# Side-chain swaps in an antibody Fv directed at a Collinsella DtxR-type protein

The target was an HTH DtxR-type domain-containing protein from Collinsella, possibly a single domain of the full protein. The site comprised a helical surface with both acidic and nonpolar side chains, together with the loop at the C-terminal end of the sequence.

Target sequence: MALRESGEDYLESIYVLSQRQGIVRSIDVAEYLGVTKASVSKAMATLENNGYVEMGKRDVHLTERGLEVARQMWERHCFFVGLLEDAGVSAEVASQEGCHMEHCLSEESFEKLRAMLGRDGASAPIMTD

Starting Fv: VH: QVQLVQSGAEVKKPGSSVKVSCKASGGTFEGNTSHWVRQAPGQGLEWIGRILLALDIINYNQKFKGRATITADKSTSTAYMELSSLRSEDTAVYYCARNVQIGDRVIDYWGQGTLVTVSS VL: QIQLTQSPSSLSASVGDRVTITCSASSSVFAIYWYQQKPGKAPKAWIYYNAFLVSGVPSRFSGSGSGTDYTLTISSLQPEDFATYYCQQGSSSLFTFGGGTKVEIK

Here is the predicted structure of the unmutated complex.
Amino acid sequence: MALRESGEDYLESIYVLSQRQGIVRSIDVAEYLGVTKASVSKAMATLENNGYVEMGKRDVHLTERGLEVARQMWERHCFFVGLLEDAGVSAEVASQEGCHMEHCLSEESFEKLRAMLGRDGASAPIMTD
Amino acid sequence: QVQLVQSGAEVKKPGSSVKVSCKASGGTFEGNTSHWVRQAPGQGLEWIGRILLALDIINYNQKFKGRATITADKSTSTAYMELSSLRSEDTAVYYCARNVQIGDRVIDYWGQGTLVTVSS
Amino acid sequence: QIQLTQSPSSLSASVGDRVTITCSASSSVFAIYWYQQKPGKAPKAWIYYNAFLVSGVPSRFSGSGSGTDYTLTISSLQPEDFATYYCQQGSSSLFTFGGGTKVEIK
């Protein structure tokens, strides 16, 4: 099952906002992403129907499945931004292009690419169980 | 497993220079970023700079630009940091440290530290 | 260069208390990393990418935040959690540490 890039952006935005403010409302997502309230409403309905979010009366929460995707996107964001900056790309461009790059790969492909770009015998940062 | 072993403690006079070495073993030296971080007695951590060997890129904390020089010798897997025009406030433990993944900003491995004491 | 301001500089708390440490950046950063340092020892990586725990770090630790404001929380303080905690950032390949927060058991 493939989640579209826009859906991944919504999940990541909910994750980032929840880390900043705790309670996340649809209007917060609209302001963060620079999209209309109507677009957010449609996206939230789709994401809820597919089990990625739960809509409360005035807020939105990530499900376990939604959180898994959001954390994966955030990990990739940080990796690609850092990689581009190490290559000499400006912070502004690295942020914009890192944002796009995070969606291009399956989890398997990302992990294999990251391992290949690492050191002999080194692994990716260890995640908690 | 990466291990970082630093040169021994030094006592220096104001106005002189010190050069601390950091020899790496385990893992690759060239694909990594070598950092230098200092900690004055009872104080916090202060980043001095780093060298990314794969791309020959060096970045310095602006505070130390002009006084700190970071180099590396790939044939001996050794990074160096030289601090010139020493002052008493440069008394600190100097750590070499590494993040081993290109792109990472987490600093995973740390040397044992080298105490540099600057006194008249 | 981006400055990181940690608060508080030190605290005393009892075993079982919830402890929150803040880290405020002078401008937006893409991620914050946390370190634990015990006296006489080098720092250890503790939390990366704002909220991801390094392997072996107990689940009572959590990180949160984005943009300029970040926190490290210990949900139930344990005796082994006495240490100084530092935040760190590396945006634009220029790295900075916060001033540290010393956690003491009362």
């Amino acid at each position: 099952m493939a989640l579209r890039e826009s859906g991944e952006d919504y999940l990541e935005s909910i994750y980032v906002l929840s880390q900043r403010q705790g309670i996340v409302r649809s209007i917060d997502v609209a302001e963060y992403l620079g999209v209309t309230k109507a677009s957010v409403s449609k996206a939230m309905a789709t994401l809820e129907n597919n089990g990625y979010v739960e809509m409360g009366k005035r807020d939105v929460h990530l499900t376990e499945r939604g959180l898994e995707v959001a954390r994966q996107m955030w990990e990739r964001h940080c990796f690609f931004v850092g990689l581009l900056e190490d290559a000499g790309v400006s912070a502004e461009v690295a942020s914009q292009e890192g944002c796009h790059m995070e969606h291009c790969l399956s989890e398997e492909s990302f992990e294999k690419l990251r391992a290949m770009l690492g050191r002999d015998g080194a692994s990716a940062p260890i995640m908690t169980d | 497993q990466v291990q970082l072993v630093q040169s021994g403690a030094e006592v220096k006079k104001p106005g002189s220079s010190v050069k601390v070495s950091c020899k790496a073993s385990g893992g690759t030296f060239e694909g990594n970023t070598s950092h230098w971080v200092r900690q004055a007695p009872g104080q916090g951590l202060e980043w001095i700079g780093r060298i990314l060997l794969a791309l020959d890129i060096i970045n310095y904390n602006q505070k130390f630009k002009g006084r700190a020089t970071i180099t590396a010798d790939k044939s001996t897997s050794t990074a160096y940091m030289e601090l010139s025009s020493l002052r008493s406030e440069d008394t600190a433990v100097y750590y070499c440290a590494r993040n081993v993944q290109i792109g990472d900003r987490v600093i995973d491995y740390w040397g044992q530290g080298t105490l540099v004491t600057v006194s008249s | 260069q981006i400055q990181l301001t940690q608060s508080p500089s030190s605290l005393s708390a009892s075993v079982g208390d919830r402890v929150t440490i803040t880290c405020s950046a002078s401008s937006s950063v893409f991620a914050i990393y946390w370190y634990q340092q015990k006296p006489g020892k080098a720092p250890k990586a503790w939390i990366y990418y704002n909220a991801f725990l390094v392997s072996g770090v107990p689940s009572r630790f959590s990180g949160s935040g984005s943009g300029t404001d970040y926190t490290l929380t210990i949900s139930s303080l344990q005796p082994e959690d006495f240490a100084t905690y530092y935040c760190q950032q590396g945006s634009s390949s220029l790295f900075t540490f916060g001033g540290g927060t010393k956690v003491e058991i009362k």

All structures and binding outcomes described here were computed by a model, and none was measured. Residues are numbered sequentially along each chain, without an antibody numbering scheme. Binder residues are marked VH or VL, and all others belong to the target. Each round was built on, and compared with, the best design so far, called the working design.

1. The first round combined VL Y48F + S92Y. In the framework, VL Tyr48 lay against Pro125 and Ile126 and hydrogen-bonded to their backbone, while the backbone of VL Ser92 in CDR-L3 bonded to Glu85. The pair was predicted to weaken binding greatly, and the starting Fv was retained. No reliable binding pose emerged. Loss of the tyrosine hydroxyl or added bulk in CDR-L3 could have been responsible.

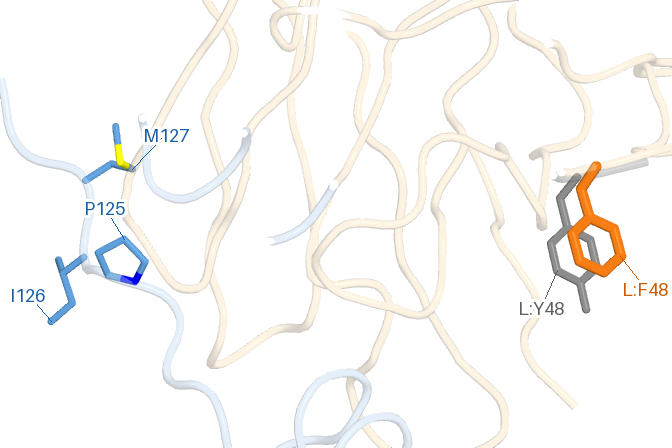
VL Y48F beside target Pro125, Ile126 and Met127, with the old side chain in gray, the new one in orange and the target in blue. In every panel, a dashed line is a polar contact in that particular model; the discussion ignores those that don't recur across predictions.

2. In VH T28S + VL V54Q, the CDR-H1 threonine had rested against Asp120 and the CDR-L2 valine had only grazed Ile126. The predicted effect was negative, and both swaps were dropped. The variant could not be placed on the target with confidence. Each swap replaced a β-branched side chain with a more polar one, which may have loosened local packing.

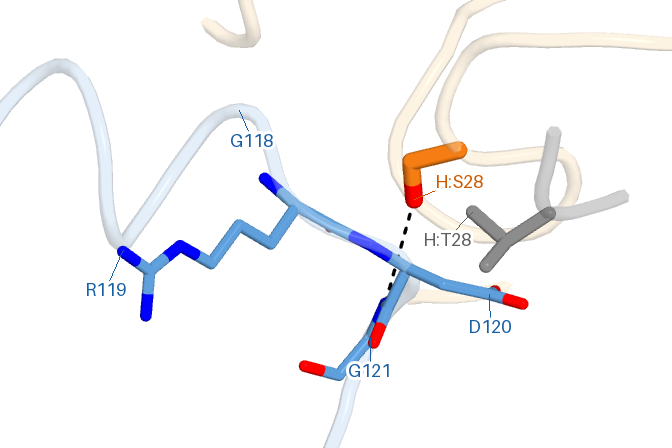
VH T28S near the target loop from Gly118 to Gly121.

3. VH D104Q + VL S93N altered two marginal contacts: VH Asp104 in CDR-H3 brushed Phe79, and VL Ser93 in CDR-L3 brushed Glu85 and Asp86. The modelled interface improved, and this variant became the working design. In a shifted pose, VL Asn93 hydrogen-bonded to the backbone of Glu85, while VH Gln104 just reached Ile126. The new bond, the removal of a negative charge near an acidic helix, or both may have helped.

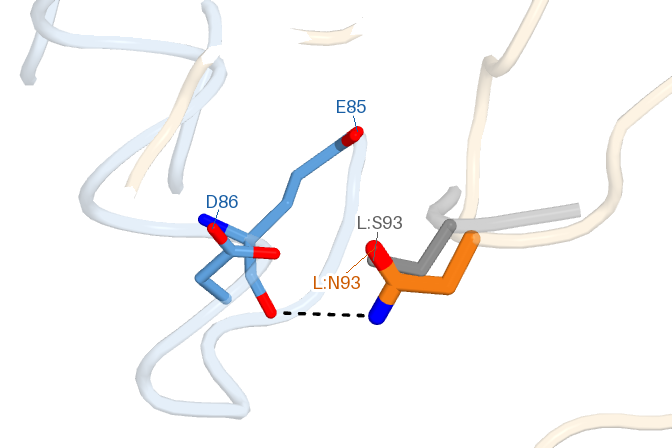
VL S93N with target Glu85 and Asp86.

4. VL F30Y added a hydroxyl to a CDR-L1 ring that sat against Cys78 and Val81. The swap was predicted to strengthen binding and was carried forward. VL Tyr30 kept the same partners, so the contacts did not explain the gain. A ring with a polar tip may have better suited the edge of this nonpolar patch.

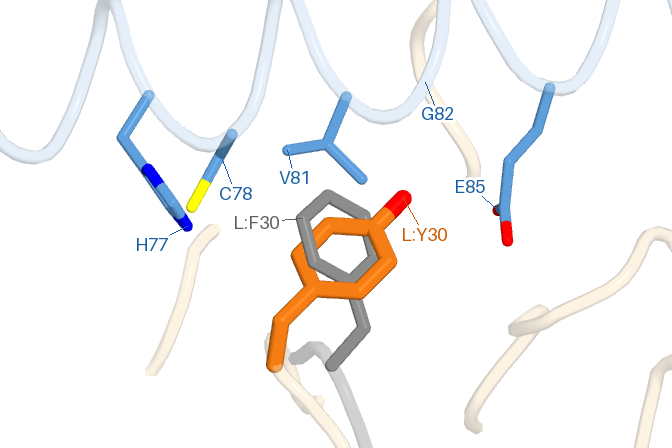
VL F30Y beside target Cys78, Val81 and Glu85.

5. The next round made VL S92Y + N93K in CDR-L3. The backbone of VL Ser92 had bonded to Glu85, and VL Asn93 to that residue's backbone. The modelled interface deteriorated sharply, leaving the working design unchanged. Hydrogen bonding persisted at both positions and VL Tyr92 gained contact with Ala91, so the contacts offered no clear cause. VL S92Y had now featured in two large losses, though never alone.

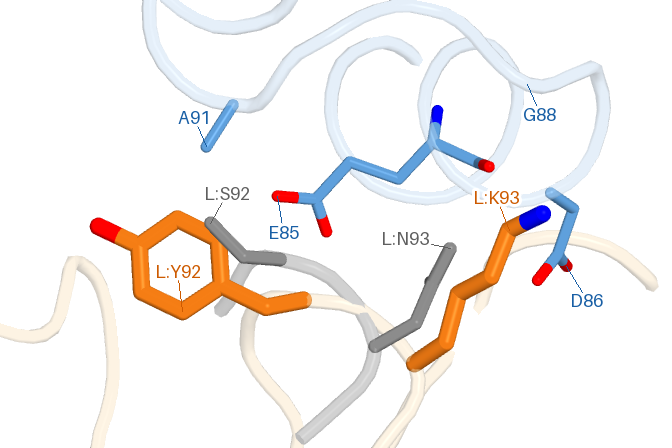
VL S92Y + N93K with target Glu85, Asp86 and Ala91.

6. VH N32A shortened a CDR-H1 residue that had no persistent contact with the target. Predicted binding was essentially unchanged, and the swap was not kept. VH Ala32 also found no steady partner, suggesting that the amide had contributed little. Elsewhere, the backbone of VH Thr28 bonded to Asp120 and VL Asn93 settled against Glu85, without net benefit.

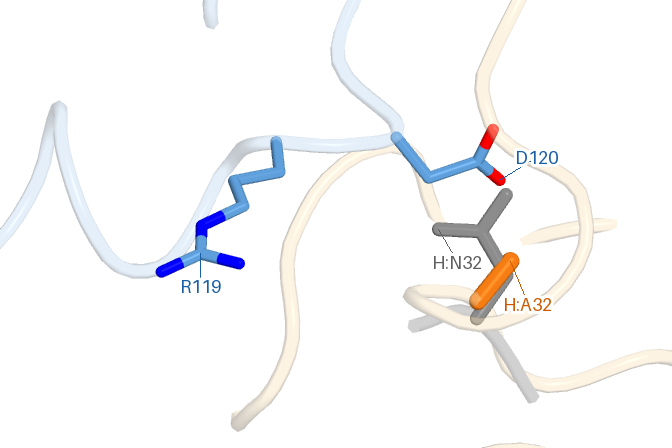
VH N32A near target Arg119 and Asp120.

7. VH I102N + VL G90L changed both third CDRs. VH Ile102 had nestled against Leu83 and Leu117, whereas VL Gly90 scarcely reached Glu85. The swaps were predicted to diminish binding severely and were discarded. No dependable pose was obtained. An amide would plausibly be a poor partner for two leucines, but replacing the glycine could also have distorted CDR-L3.

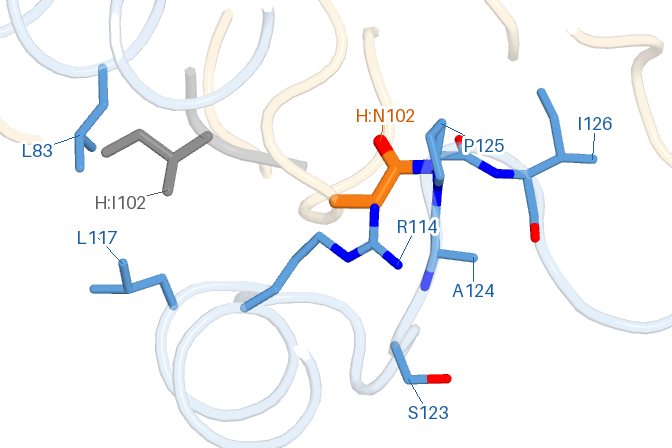
VH I102N laid onto the earlier design's pose, near target Leu83 and Leu117.

8. Two aromatic rings were introduced by VH Q104Y + VL S55F. VH Gln104 had made only glancing contact with Pro125, as had VL Ser55 in CDR-L2 with Ile126 and Asp129. The predicted effect was neutral, and the working design stood. VH Tyr104 lay against Phe79, Arg114 and Ile126 and hydrogen-bonded to Arg114, while VL Phe55 skimmed the target's tail. VH Gln101 lost its packing against Arg114, so the new contacts may partly have displaced existing ones.

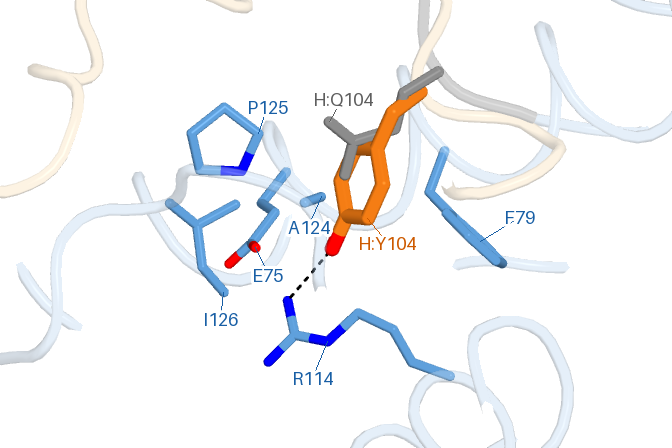
VH Q104Y among target Phe79, Arg114 and Ile126.

9. VH Q101W replaced a CDR-H3 glutamine that leaned on Arg114 and hydrogen-bonded to its backbone. The modelled interface was about as favorable as before, and the glutamine was retained. VH Trp101 spread across Phe79, Arg114, Gly118 and Ala124, but the hydrogen bond disappeared and VH Ile102 lost its packing with Leu83 and Leu117. These gains and losses probably offset each other.

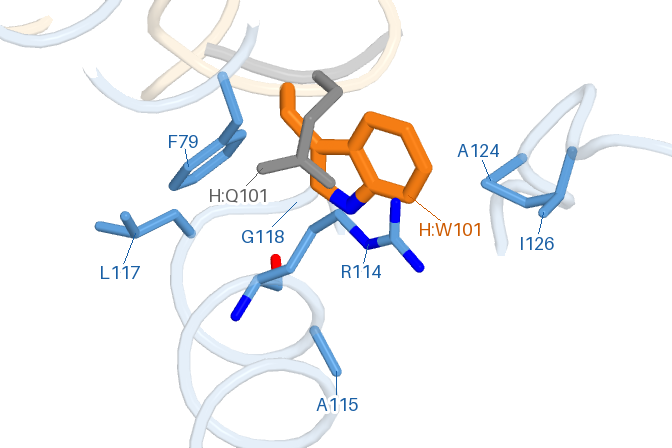
VH Q101W with target Phe79, Arg114, Gly118 and Ala124.

10. In VH I102L + VL A51S, the CDR-H3 isoleucine had contacted Leu83 and Leu117, and the CDR-L2 alanine had lain just within reach of Tyr15, Gln19 and Arg71. The pair was predicted to boost binding and entered the working design. VH Leu102 kept both leucine partners and formed a main-chain hydrogen bond with Leu117, while VL Ser51 bonded to Tyr15. VH Val100 also paired its backbone with that of Arg119, and VH Val106 and VH Tyr109 met Pro125 and Thr128, respectively. Leucine's different branching may have seated CDR-H3 more closely, although its contribution could not be separated from that of the serine hydroxyl.

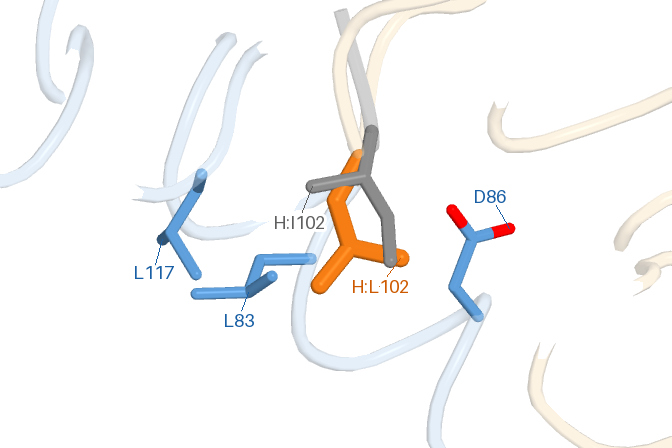
VH I102L beside target Leu83, Asp86 and Leu117.

11. VH Q101G removed a side chain that now touched Phe79, Arg114 and Gly118 and still bonded to the Arg114 backbone. Predicted binding held roughly steady, and the swap was not adopted. VH Gly101 made only faint contacts, and VH Leu102 lost its packing with Leu83. In apparent compensation, VH Val2 and VH Asn99 engaged Arg119, and VH Val100 reached Pro125.

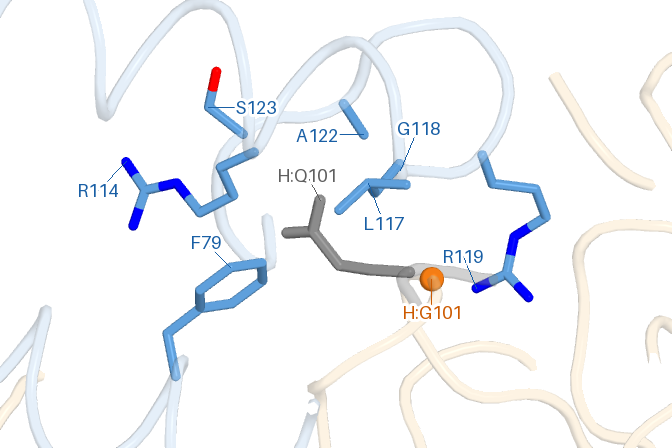
VH Q101G with target Phe79, Arg114, Gly118 and Arg119.

12. VH R50M + VL Y30Q replaced a CDR-H2 arginine salt-bridged to Asp86 and the CDR-L1 ring covering Cys78 and Val81. The predicted effect was strongly negative, and neither swap was kept. The model gave no trustworthy pose. Methionine cannot form a salt bridge and glutamine lacks a broad nonpolar face, so either change could have contributed.

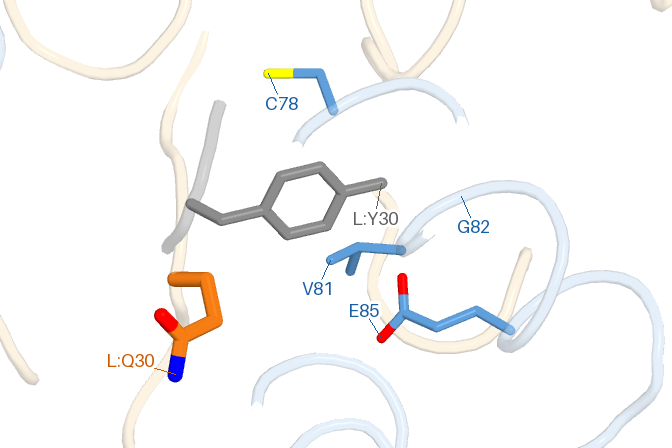
VL Y30Q near target Cys78, Val81 and Glu85.

13. VH R105N was made alone. This CDR-H3 arginine formed salt bridges with Glu85 and Asp86, lay over Gly82 and hydrogen-bonded to the glycine's backbone. Binding was predicted to weaken drastically, so the arginine stayed. The variant had no well-defined pose. Asparagine, being short and neutral, presumably could neither reach across the helix nor complement its negative charge.

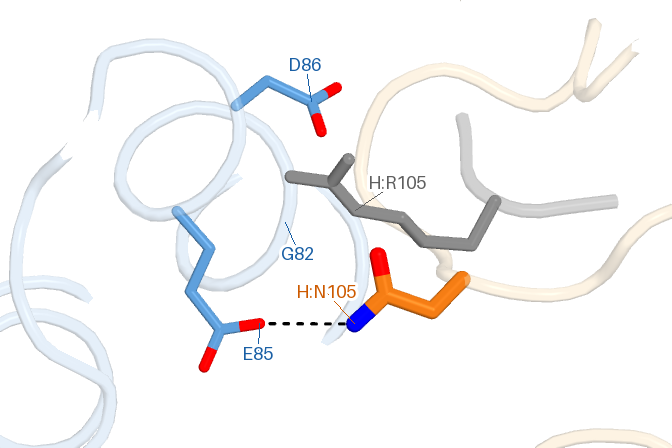
VH R105N with target Gly82, Glu85 and Asp86.

14. The following round paired VH D108L + VL Y30R. VH Asp108 in CDR-H3 had lightly touched Pro125 and Thr128, and VL Tyr30 had rested on Cys78 and Val81. The modelled interface deteriorated substantially, and the variant was set aside. The pose moved, with VH Leu108 meeting Ile126 and VL Arg30 keeping Val81 but exchanging Cys78 for a salt bridge to Glu85. CDR-H3 lost its hydrogen bonds to the backbone of Arg114 and Arg119, which may have outweighed the new contacts.

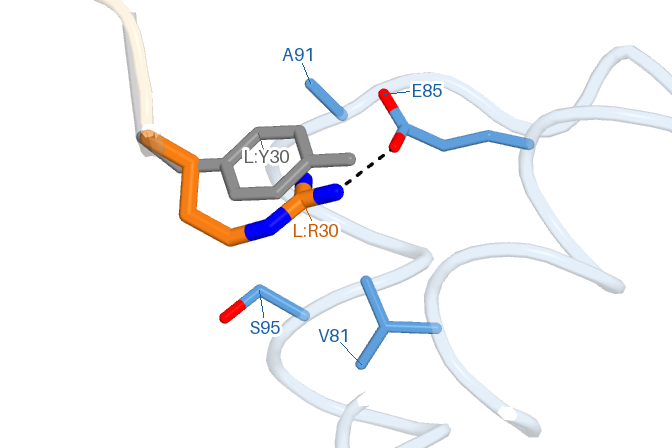
VL Y30R near target Val81 and Glu85, with the old binder laid onto the new pose.

15. VH N32I + R105N involved a CDR-H1 asparagine that grazed Arg119 and the arginine that engaged Gly82, Glu85 and Asp86. Together the swaps were predicted to diminish binding greatly, and they were rejected. Again, no pose could be assigned reliably. Since VH R105N alone had behaved similarly, it probably sufficed to explain the loss, and VH Ile32 provided no rescue.

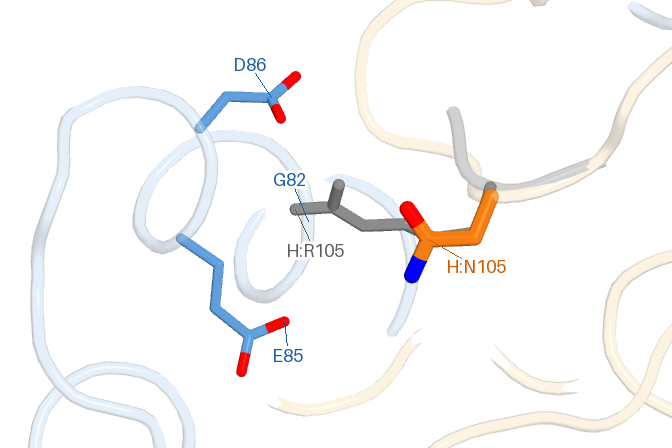
VH R105N laid onto the earlier design's pose, beside target Gly82, Glu85 and Asp86.

16. In VH L55Y + Q101N, the CDR-H2 leucine had brushed Asp86, while the glutamine had contacted Phe79, Arg114 and Gly118 and bonded to the Arg114 backbone. A large negative effect was predicted, and the working design was retained. In an altered pose, VH Tyr55 scarcely reached Leu117, VH Asn101 had no steady partner, and CDR-H3 lost its main-chain bonds to Leu117 and Arg119. Because both glycine and tryptophan had been tolerated at VH position 101, shortening alone was an unlikely cause. The tyrosine, or a conformational preference of asparagine, may have displaced the loop.

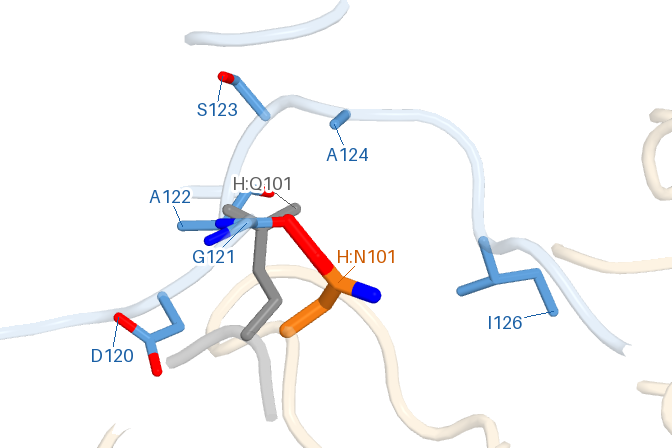
VH Q101N near target Asp120 to Ala124 and Ile126, with the old binder laid onto the new pose.

The best design overall arose in round 10 and carried VH I102L + D104Q and VL F30Y + A51S + S93N. Its interface was modelled with confidence, and it was predicted to bind far better than the starting Fv.

Final Fv: VH: QVQLVQSGAEVKKPGSSVKVSCKASGGTFEGNTSHWVRQAPGQGLEWIGRILLALDIINYNQKFKGRATITADKSTSTAYMELSSLRSEDTAVYYCARNVQLGQRVIDYWGQGTLVTVSS VL: QIQLTQSPSSLSASVGDRVTITCSASSSVYAIYWYQQKPGKAPKAWIYYNSFLVSGVPSRFSGSGSGTDYTLTISSLQPEDFATYYCQQGSSNLFTFGGGTKVEIK

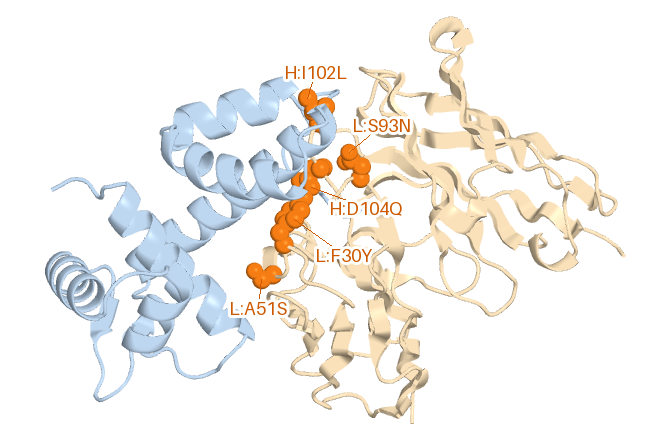
The final complex, with the target in pale blue, the binder in pale orange and side chains that differ from the start as orange spheres.

Taken together, the predictions favored a binder that met the target's acidic helix with long, positively charged side chains. VH Arg105, bridging Glu85 and Asp86, had the clearest support, while VH Arg50 paired with Asp86 but was never tested alone. The neighboring nonpolar patches were best served by tyrosine at VL 30, over Cys78 and Val81, and by an aliphatic residue such as leucine at VH 102, against Leu83 and Leu117. Around this core, the favored design used small hydrogen-bonding side chains at VL 51 and VL 93 and a neutral residue at VH 104, each gained as part of a pair. CDR-H3, CDR-L2 and the adjoining VL framework held the target's tail.

The predictions argued most directly against trading VH Arg105 for a short, neutral residue. With less certainty, since the swaps were paired, they also disfavored losing the ring at VL 30, a polar residue at VH 102, and bulky residues at VL 90 or VL 92. Larger aromatics at VH 101 or VH 104 added contacts without predicted benefit, suggesting that charge complementarity and a well-seated CDR-H3 mattered more than extra contact alone.